Interviewer: What surface does the binder cover? The target is subunit IIA of a PTS sugar transporter from Eubacteriales: METIDYLSVINQNAVRTGVSAADKEEAFRYIAQILYEDGTLTSVEDFIKDLNERESLGPTGIGEGVAIPHGKSRAVRRSCIAVVKLDHPVPWETADEKPVQVLILFAVNEADKSTYFLRLMSQVARKLAQDGVCAKLAGAHTKEELLSALS

The starting binder is: SRERAREKRKALFRILLIVVLRAFKESAKEDDEEENEEGIKILRDFYGEYREKFGPDDDESFRKVEELLQ

The predicted pose of the binder on its target:
């Protein structure tokens, strides 16, 4: 039986609202800097490079202002999920051609089994597909509201 | 409005499935057969939920996903 275990993988220090970023690169840098400062990343630049390599393979914007960027990287010491709501939507390749304001970012350690990451991503994706969840994320003003939308 | 909301949820679920499938395809290039079988099971469970809620899909871009997971 599958259980909801992605909540325990959410990096509590990387759940933020009110974040100022002009575009995808600035949003990635904000998140990478947080993860570097708490010891999750060994390198901001290496992680951003790996995120952008993944972005080049196809869109991570799922619509309704939400994106699920992810990067498998040697710079990640421990796999985790960051959840960030920006002050304003930014340009992003998305399924509905609308900009993105909420990022659910997967930082993936290379040593973890790929099926572990795939399971986490699948669980988050199935939660996002539930009625009203993306709307709750879009309306969130606090860390607690972001986490509540994902619970 | 309920019909439009349902179509929106269907489209969202489909996009999420495609994103997860891409992640699987990238990892499968380097994984052994046992890991690949586990990954297919994860996707099959995800697709099963989609099919339960929305039935089979006639979208050509999504048909290849169904063939892999059937």
């Amino acid at each position: 039986m599958e259980t909801i275990d992605y909540l325990s993988v959410i990096n509590q220090n990387a759940v933020r609202t009110g974040v100022s970023a002009a575009d995808k690169e600035e949003a990635f840098r904000y998140i990478a800097q947080i993860l570097y400062e708490d010891g999750t990343l060994t390198s901001v630049e290496d992680f951003i490079k790996d995120l952008n390599e993944r972005e080049s393979l196809g869109p991570t914007g799922i619509g309704e202002g939400v994106a699920i960027p992810h990067g498998k990287s040697r710079a990640v010491r421990r796999s985790c999920i960051a959840v960030v709501k920006l002050d304003h939507p930014v340009p992003w390749e998305t399924a509905d051609e609308k900009p993105v304001q909420v990022l659910i970012l997967f930082a993936v350690n290379e040593a973890d089994k790929s099926t572990y990451f795939l399971r986490l991503m699948s669980q988050v994706a199935r939660k996002l597909a539930q009625d009203g969840v993306c709307a709750k994320l879009a309306g969130a003003h606090t860390k607690e509201e972001l986490l509540s939308a994902l619970s | 409005s309920r019909e439009r909301a349902r179509e929106k949820r269907k489209a969202l679920f489909r996009i999420l499935l495609i994103v997860v499938l891409r992640a699987f395809k990238e990892s499968a290039k380097e994984d052994d057969e046992e890991e690949n079988e586990e990954g297919i099971k994860i996707l099959r469970d995800f697709y099963g939920e989609y099919r339960e809620k929305f039935g089979p899909d006639d979208d050509e871009s999504f048909r290849k996903v169904e063939e892999l997971l059937q």

Designer: Its first two helices cover a hydrophobic patch formed by target I62, I68, L118, M121 and A125, with charged R54, R119, R126 and D131 around the rim. All structures and binding changes here are computed, not measured.

Interviewer: Is F13W+L16M+I42F predicted to gain affinity?

Designer: No, predicted affinity falls, so the starting design remains the current lead. Binder L16 lies among target I62, A125, L128 and A129, whereas M16 meets M121 and S122. Binder position 42 moves from target L118 and R119 to S122 and R126, and position 13 loses target A129. The whole pose shifts, and no single substitution can be blamed.

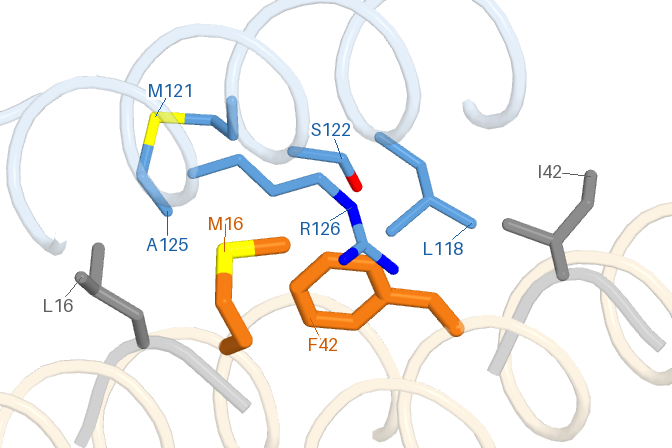
L16M+I42F near target M121, S122 and R126, with the old binder overlaid on the new pose, old side chains gray, new ones orange and target residues blue. Throughout, dashed lines are the polar contacts of just the one model drawn; the discussion ignores those that don't recur across predictions.

Interviewer: Quick check on D45E: gain, loss or wash?

Designer: A predicted gain, making it the current lead. Binder D45, in helix 2, sits near the target's like-charged E2. The longer glutamate instead grazes target R126, so relief of repulsion is a plausible reason.

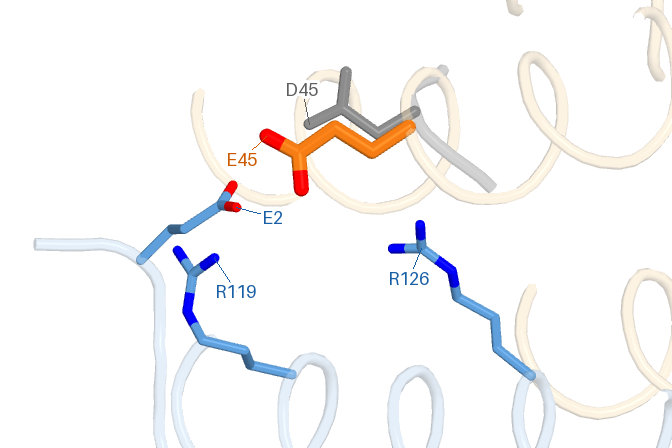
D45E with target E2, R119 and R126.

Interviewer: Does L12H+F13W+V19F push affinity up or down?

Designer: Up, in the prediction, and all three helix 1 substitutions carry forward. Binder V19 contacts target I68, while F19 spreads across T60, I62, I68, H70 and M121. Binder H12 and W13 add hydrogen bonds to the backbone of target I62 and A129, respectively, which leucine and phenylalanine side chains cannot make. Better filling and polar anchoring probably help, but the credit is shared.

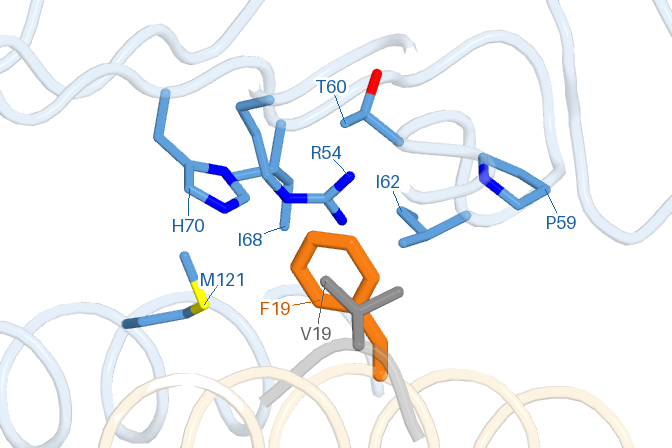
V19F with target T60, I62, I68, H70 and M121.

Interviewer: Where does F19D+A23S+E49F stand against the current lead?

Designer: Far behind in predicted binding. Binder D19 forms a salt bridge with target R54 but gives up the ring's broad packing. Binder F49 rests against target R126 without the glutamate's salt bridge, and S23, like alanine, makes only glancing contact. The new charge pair apparently cannot repay those losses.

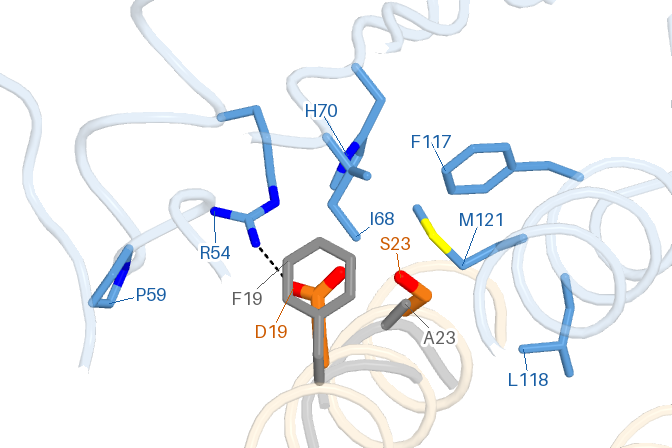
F19D+A23S with target R54, I68, H70 and M121.

Interviewer: What does V20I+A23E+E38K do to affinity?

Designer: It leaves predicted affinity about the same, and the current lead stays. Binder E23 gains a salt bridge to target R54 and a hydrogen bond to H70, but K38 forfeits the bridge to target R119. Binder I20 trades target L118 for M121 and A125. Gains and losses may cancel.

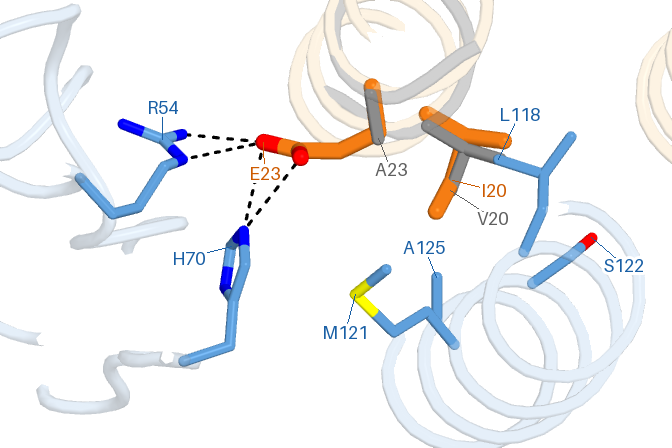
V20I+A23E with target R54, H70, M121 and A125.

Interviewer: Is H12K+V20N+A23G a gain-of-affinity mutant?

Designer: No, predicted affinity drops sharply. Binder K12 pairs with target E64 and moves its backbone hydrogen bond from target I62 to L128. Polar N20 loses target L118, and binder W13 loses its hydrogen bond. Glycine may also destabilize helix 1, though these effects cannot be separated.

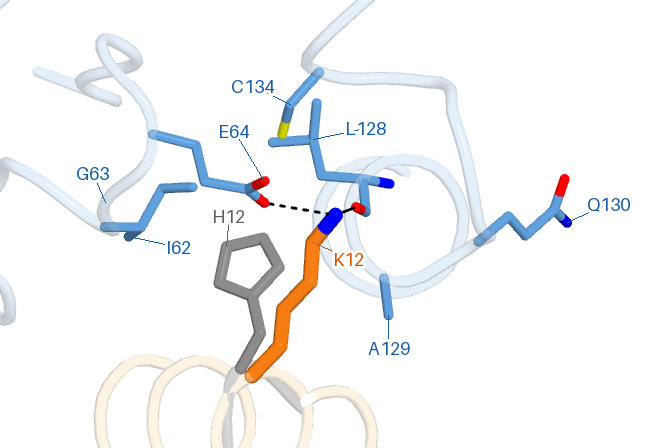
H12K with target I62, E64 and L128.

Interviewer: And E35K: gain, loss or wash?

Designer: A predicted loss. Binder E35, in helix 2, lies against target T115, which lysine only brushes. The hydrogen bonds from binder D31 to target S114 and binder E49 to target Q130 also disappear. The charge reversal may unsettle this edge, but the contacts explain it only partly.

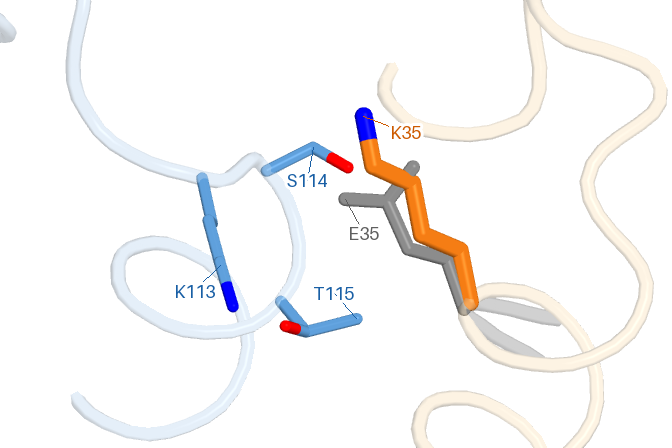
E35K with target K113, S114 and T115.

Interviewer: Which way does R22Y+E35Y+I42S move affinity?

Designer: Far down, by the prediction. Binder I42 sits against target L118 and R119, and serine exchanges that for a hydrogen bond to S122. Binder Y35 keeps target T115, while Y22 loses arginine's faint contact with target P59. Lost hydrophobic bulk at 42 is a likely contributor.

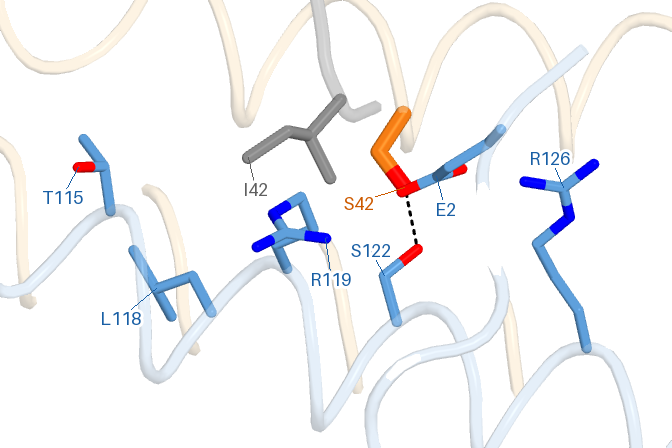
I42S with target L118, R119 and S122.

Interviewer: How does D31N+G39Q+F62M compare with the current lead?

Designer: It is predicted to be ahead, and becomes the current lead. Binder G39 hardly reaches the target, whereas glutamine hydrogen-bonds to target S114 and T115 and lies against L118. Binder N31 keeps the loop's bond to target S114, and binder position 62, in helix 3, stays off the interface. Q39 looks the likeliest cause, though it is never tested alone.

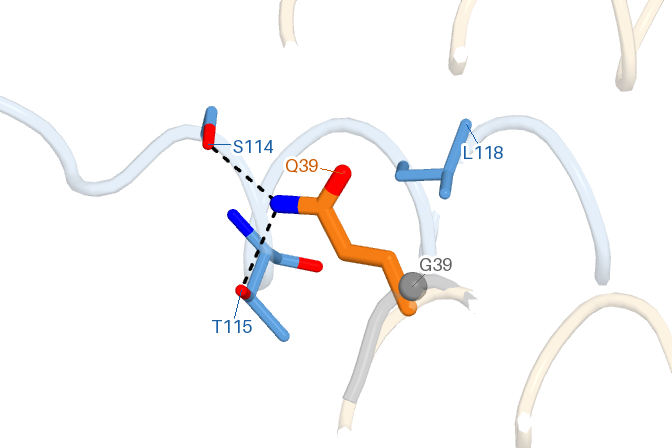
G39Q with target S114, T115 and L118.

Interviewer: What happens to affinity with E26V+E35A+E45A?

Designer: The prediction lowers it. In the current lead, binder E26 and E45 form salt bridges with target R54 and R126, and both vanish. V26 meets target L57 instead, and position 35 remains marginal. Binder N31 and Q39 also lose their hydrogen bonds. The rim seems to favor acidic partners.

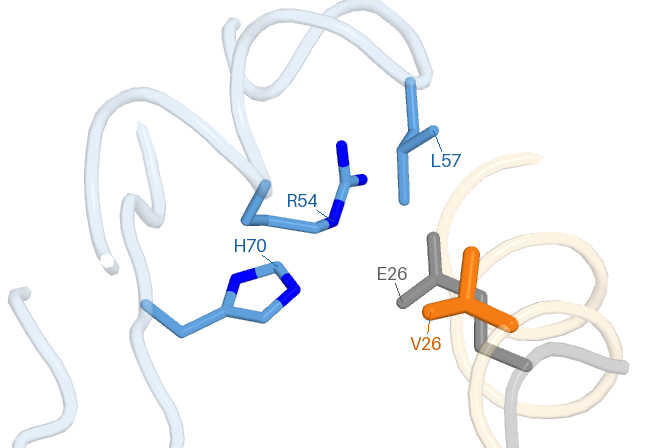
E26V with target R54, L57 and H70.

Interviewer: Does R9K+A23V+F24Y gain affinity?

Designer: No, predicted affinity is essentially unchanged, so none is kept. Binder K9 preserves the salt bridge to target D131, and Y24 preserves the contact with target L118. Binder V23 fits more closely than alanine against target F117, L118 and M121, without evident benefit.

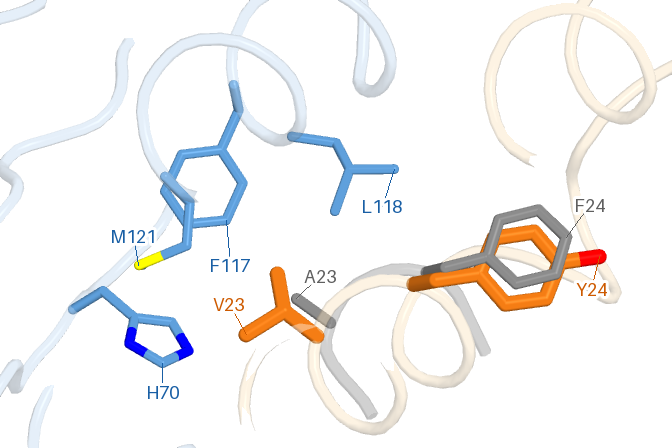
A23V+F24Y with target F117, L118 and M121.

Interviewer: Gain, loss or wash for F19R+F46L+E49W?

Designer: A large predicted loss. The mutant has no reliable modelled placement, so its contacts cannot be read. It removes binder F19 from the hydrophobic patch, F46 from target A125 and R126, and E49 from its salt bridge with R126. Arginine probably suits that patch poorly, but any of these could matter.

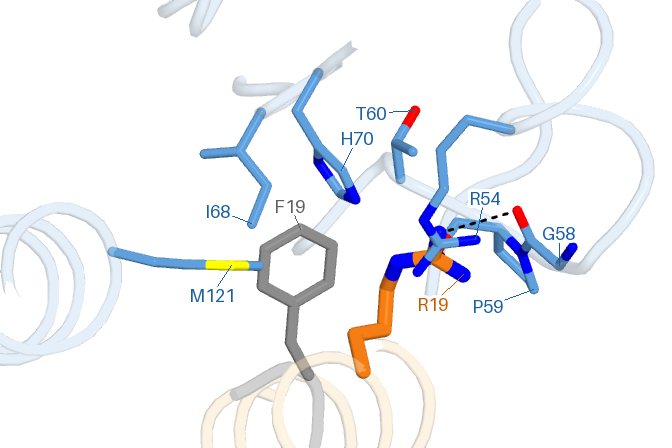
F19R with target R54, T60, I68, H70 and M121.

Interviewer: Does A23V+E30Q+F46W send affinity up or down?

Designer: Down, as predicted. Neutral Q30 loses the binder's salt bridge to target K72. Binder W46 still covers target A125 and R126, but neighboring E45 loses its bridge to R126, perhaps through crowding. Binder V23 makes the same contacts as in the earlier neutral mutant, so suspicion falls on the other substitutions.

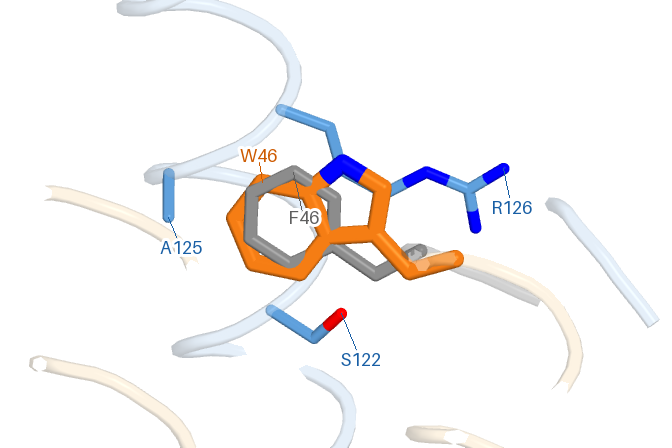
F46W with target S122, A125 and R126.

Interviewer: Where does R9K+K10R+F24Y stand?

Designer: Level with the current lead in predicted binding, and not adopted. Binder K9 and Y24 again retain target D131 and L118, respectively, and neither residue at binder position 10 makes lasting contact. These swaps largely conserve the chemistry.

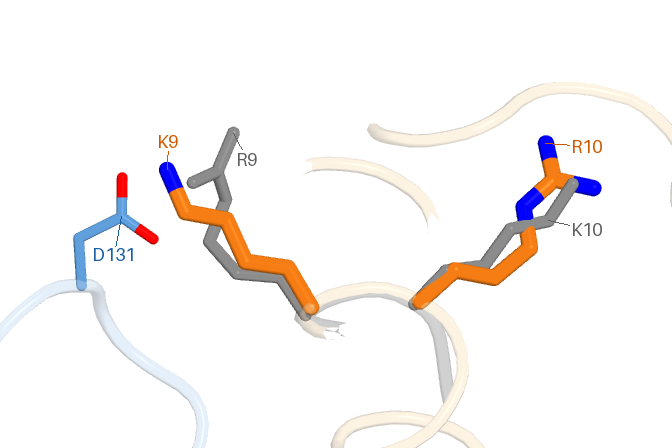
R9K+K10R with target D131.

Interviewer: What does R9K+I15T+A23V do to affinity?

Designer: Little, in the prediction, so the current lead stays. Binder T15 keeps isoleucine's contacts with target I62 and A95, suggesting that a smaller branched side chain suffices. K9 and V23 behave as before, while binder H12 switches its hydrogen bond to the backbone of target L128.

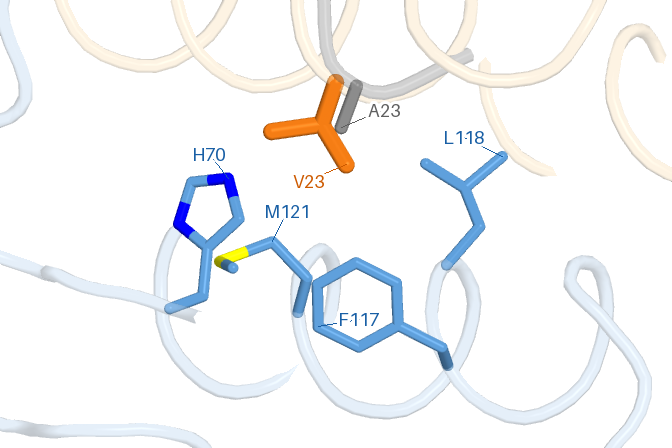
A23V with target F117, L118 and M121.

Interviewer: Is F46V a gain-of-affinity substitution?

Designer: No, it reduces predicted affinity. Valine still meets target R126 but no longer reaches A125, and binder W13 loses its hydrogen bond to target A129. Phenylalanine's reach seems to matter, and this single substitution is the clearest evidence for it.

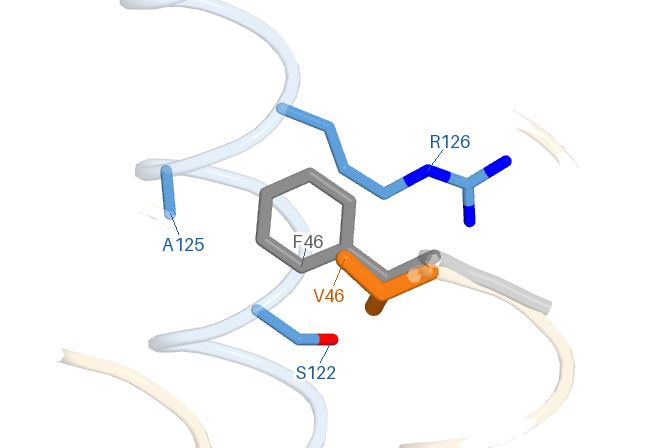
F46V with target S122, A125 and R126.

Interviewer: Which design comes out best overall?

Designer: The one carrying L12H+F13W+V19F+D31N+G39Q+D45E+F62M. Its modelled interface is confident, and it is predicted to bind far better than the start: SRERAREKRKAHWRILLIFVLRAFKESAKENDEEENEEQIKILREFYGEYREKFGPDDDESMRKVEELLQ

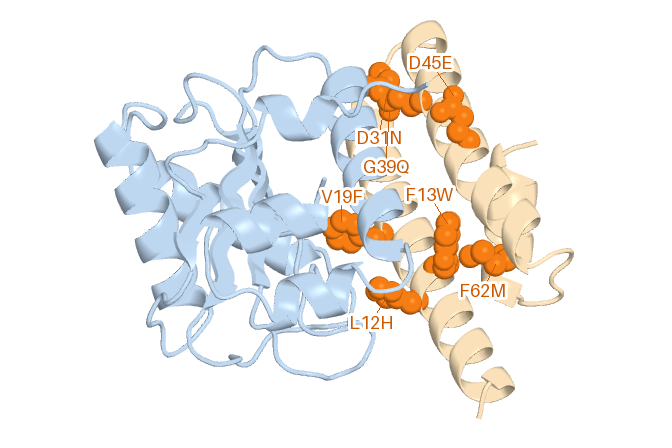
The final complex, with the target pale blue, the binder pale orange and side chains that differ from the start as orange spheres.

Interviewer: What does this target want from a binder?

Designer: The predictions favor a hydrophobic center: binder F19 over target I62, I68 and M121, F46 over target A125 and R126, and aliphatic residues at binder 16, 20 and 42. Around it they favor hydrogen bonders, with binder H12 and W13 facing the target backbone and Q39 reaching target S114 and T115. At the rim, they favor binder glutamates at 26 for target R54, at 30 for K72, and at 45 and 49 for R126, plus either basic residue at binder 9 for target D131. Binder positions 15, 23 and 24 appear to tolerate modest changes.

They disfavor lysine at binder 35 and valine at 46. On evidence from combined substitutions only, they also argue against charge at 19, small polar residues at 20 or 42, and stripping the rim's acids.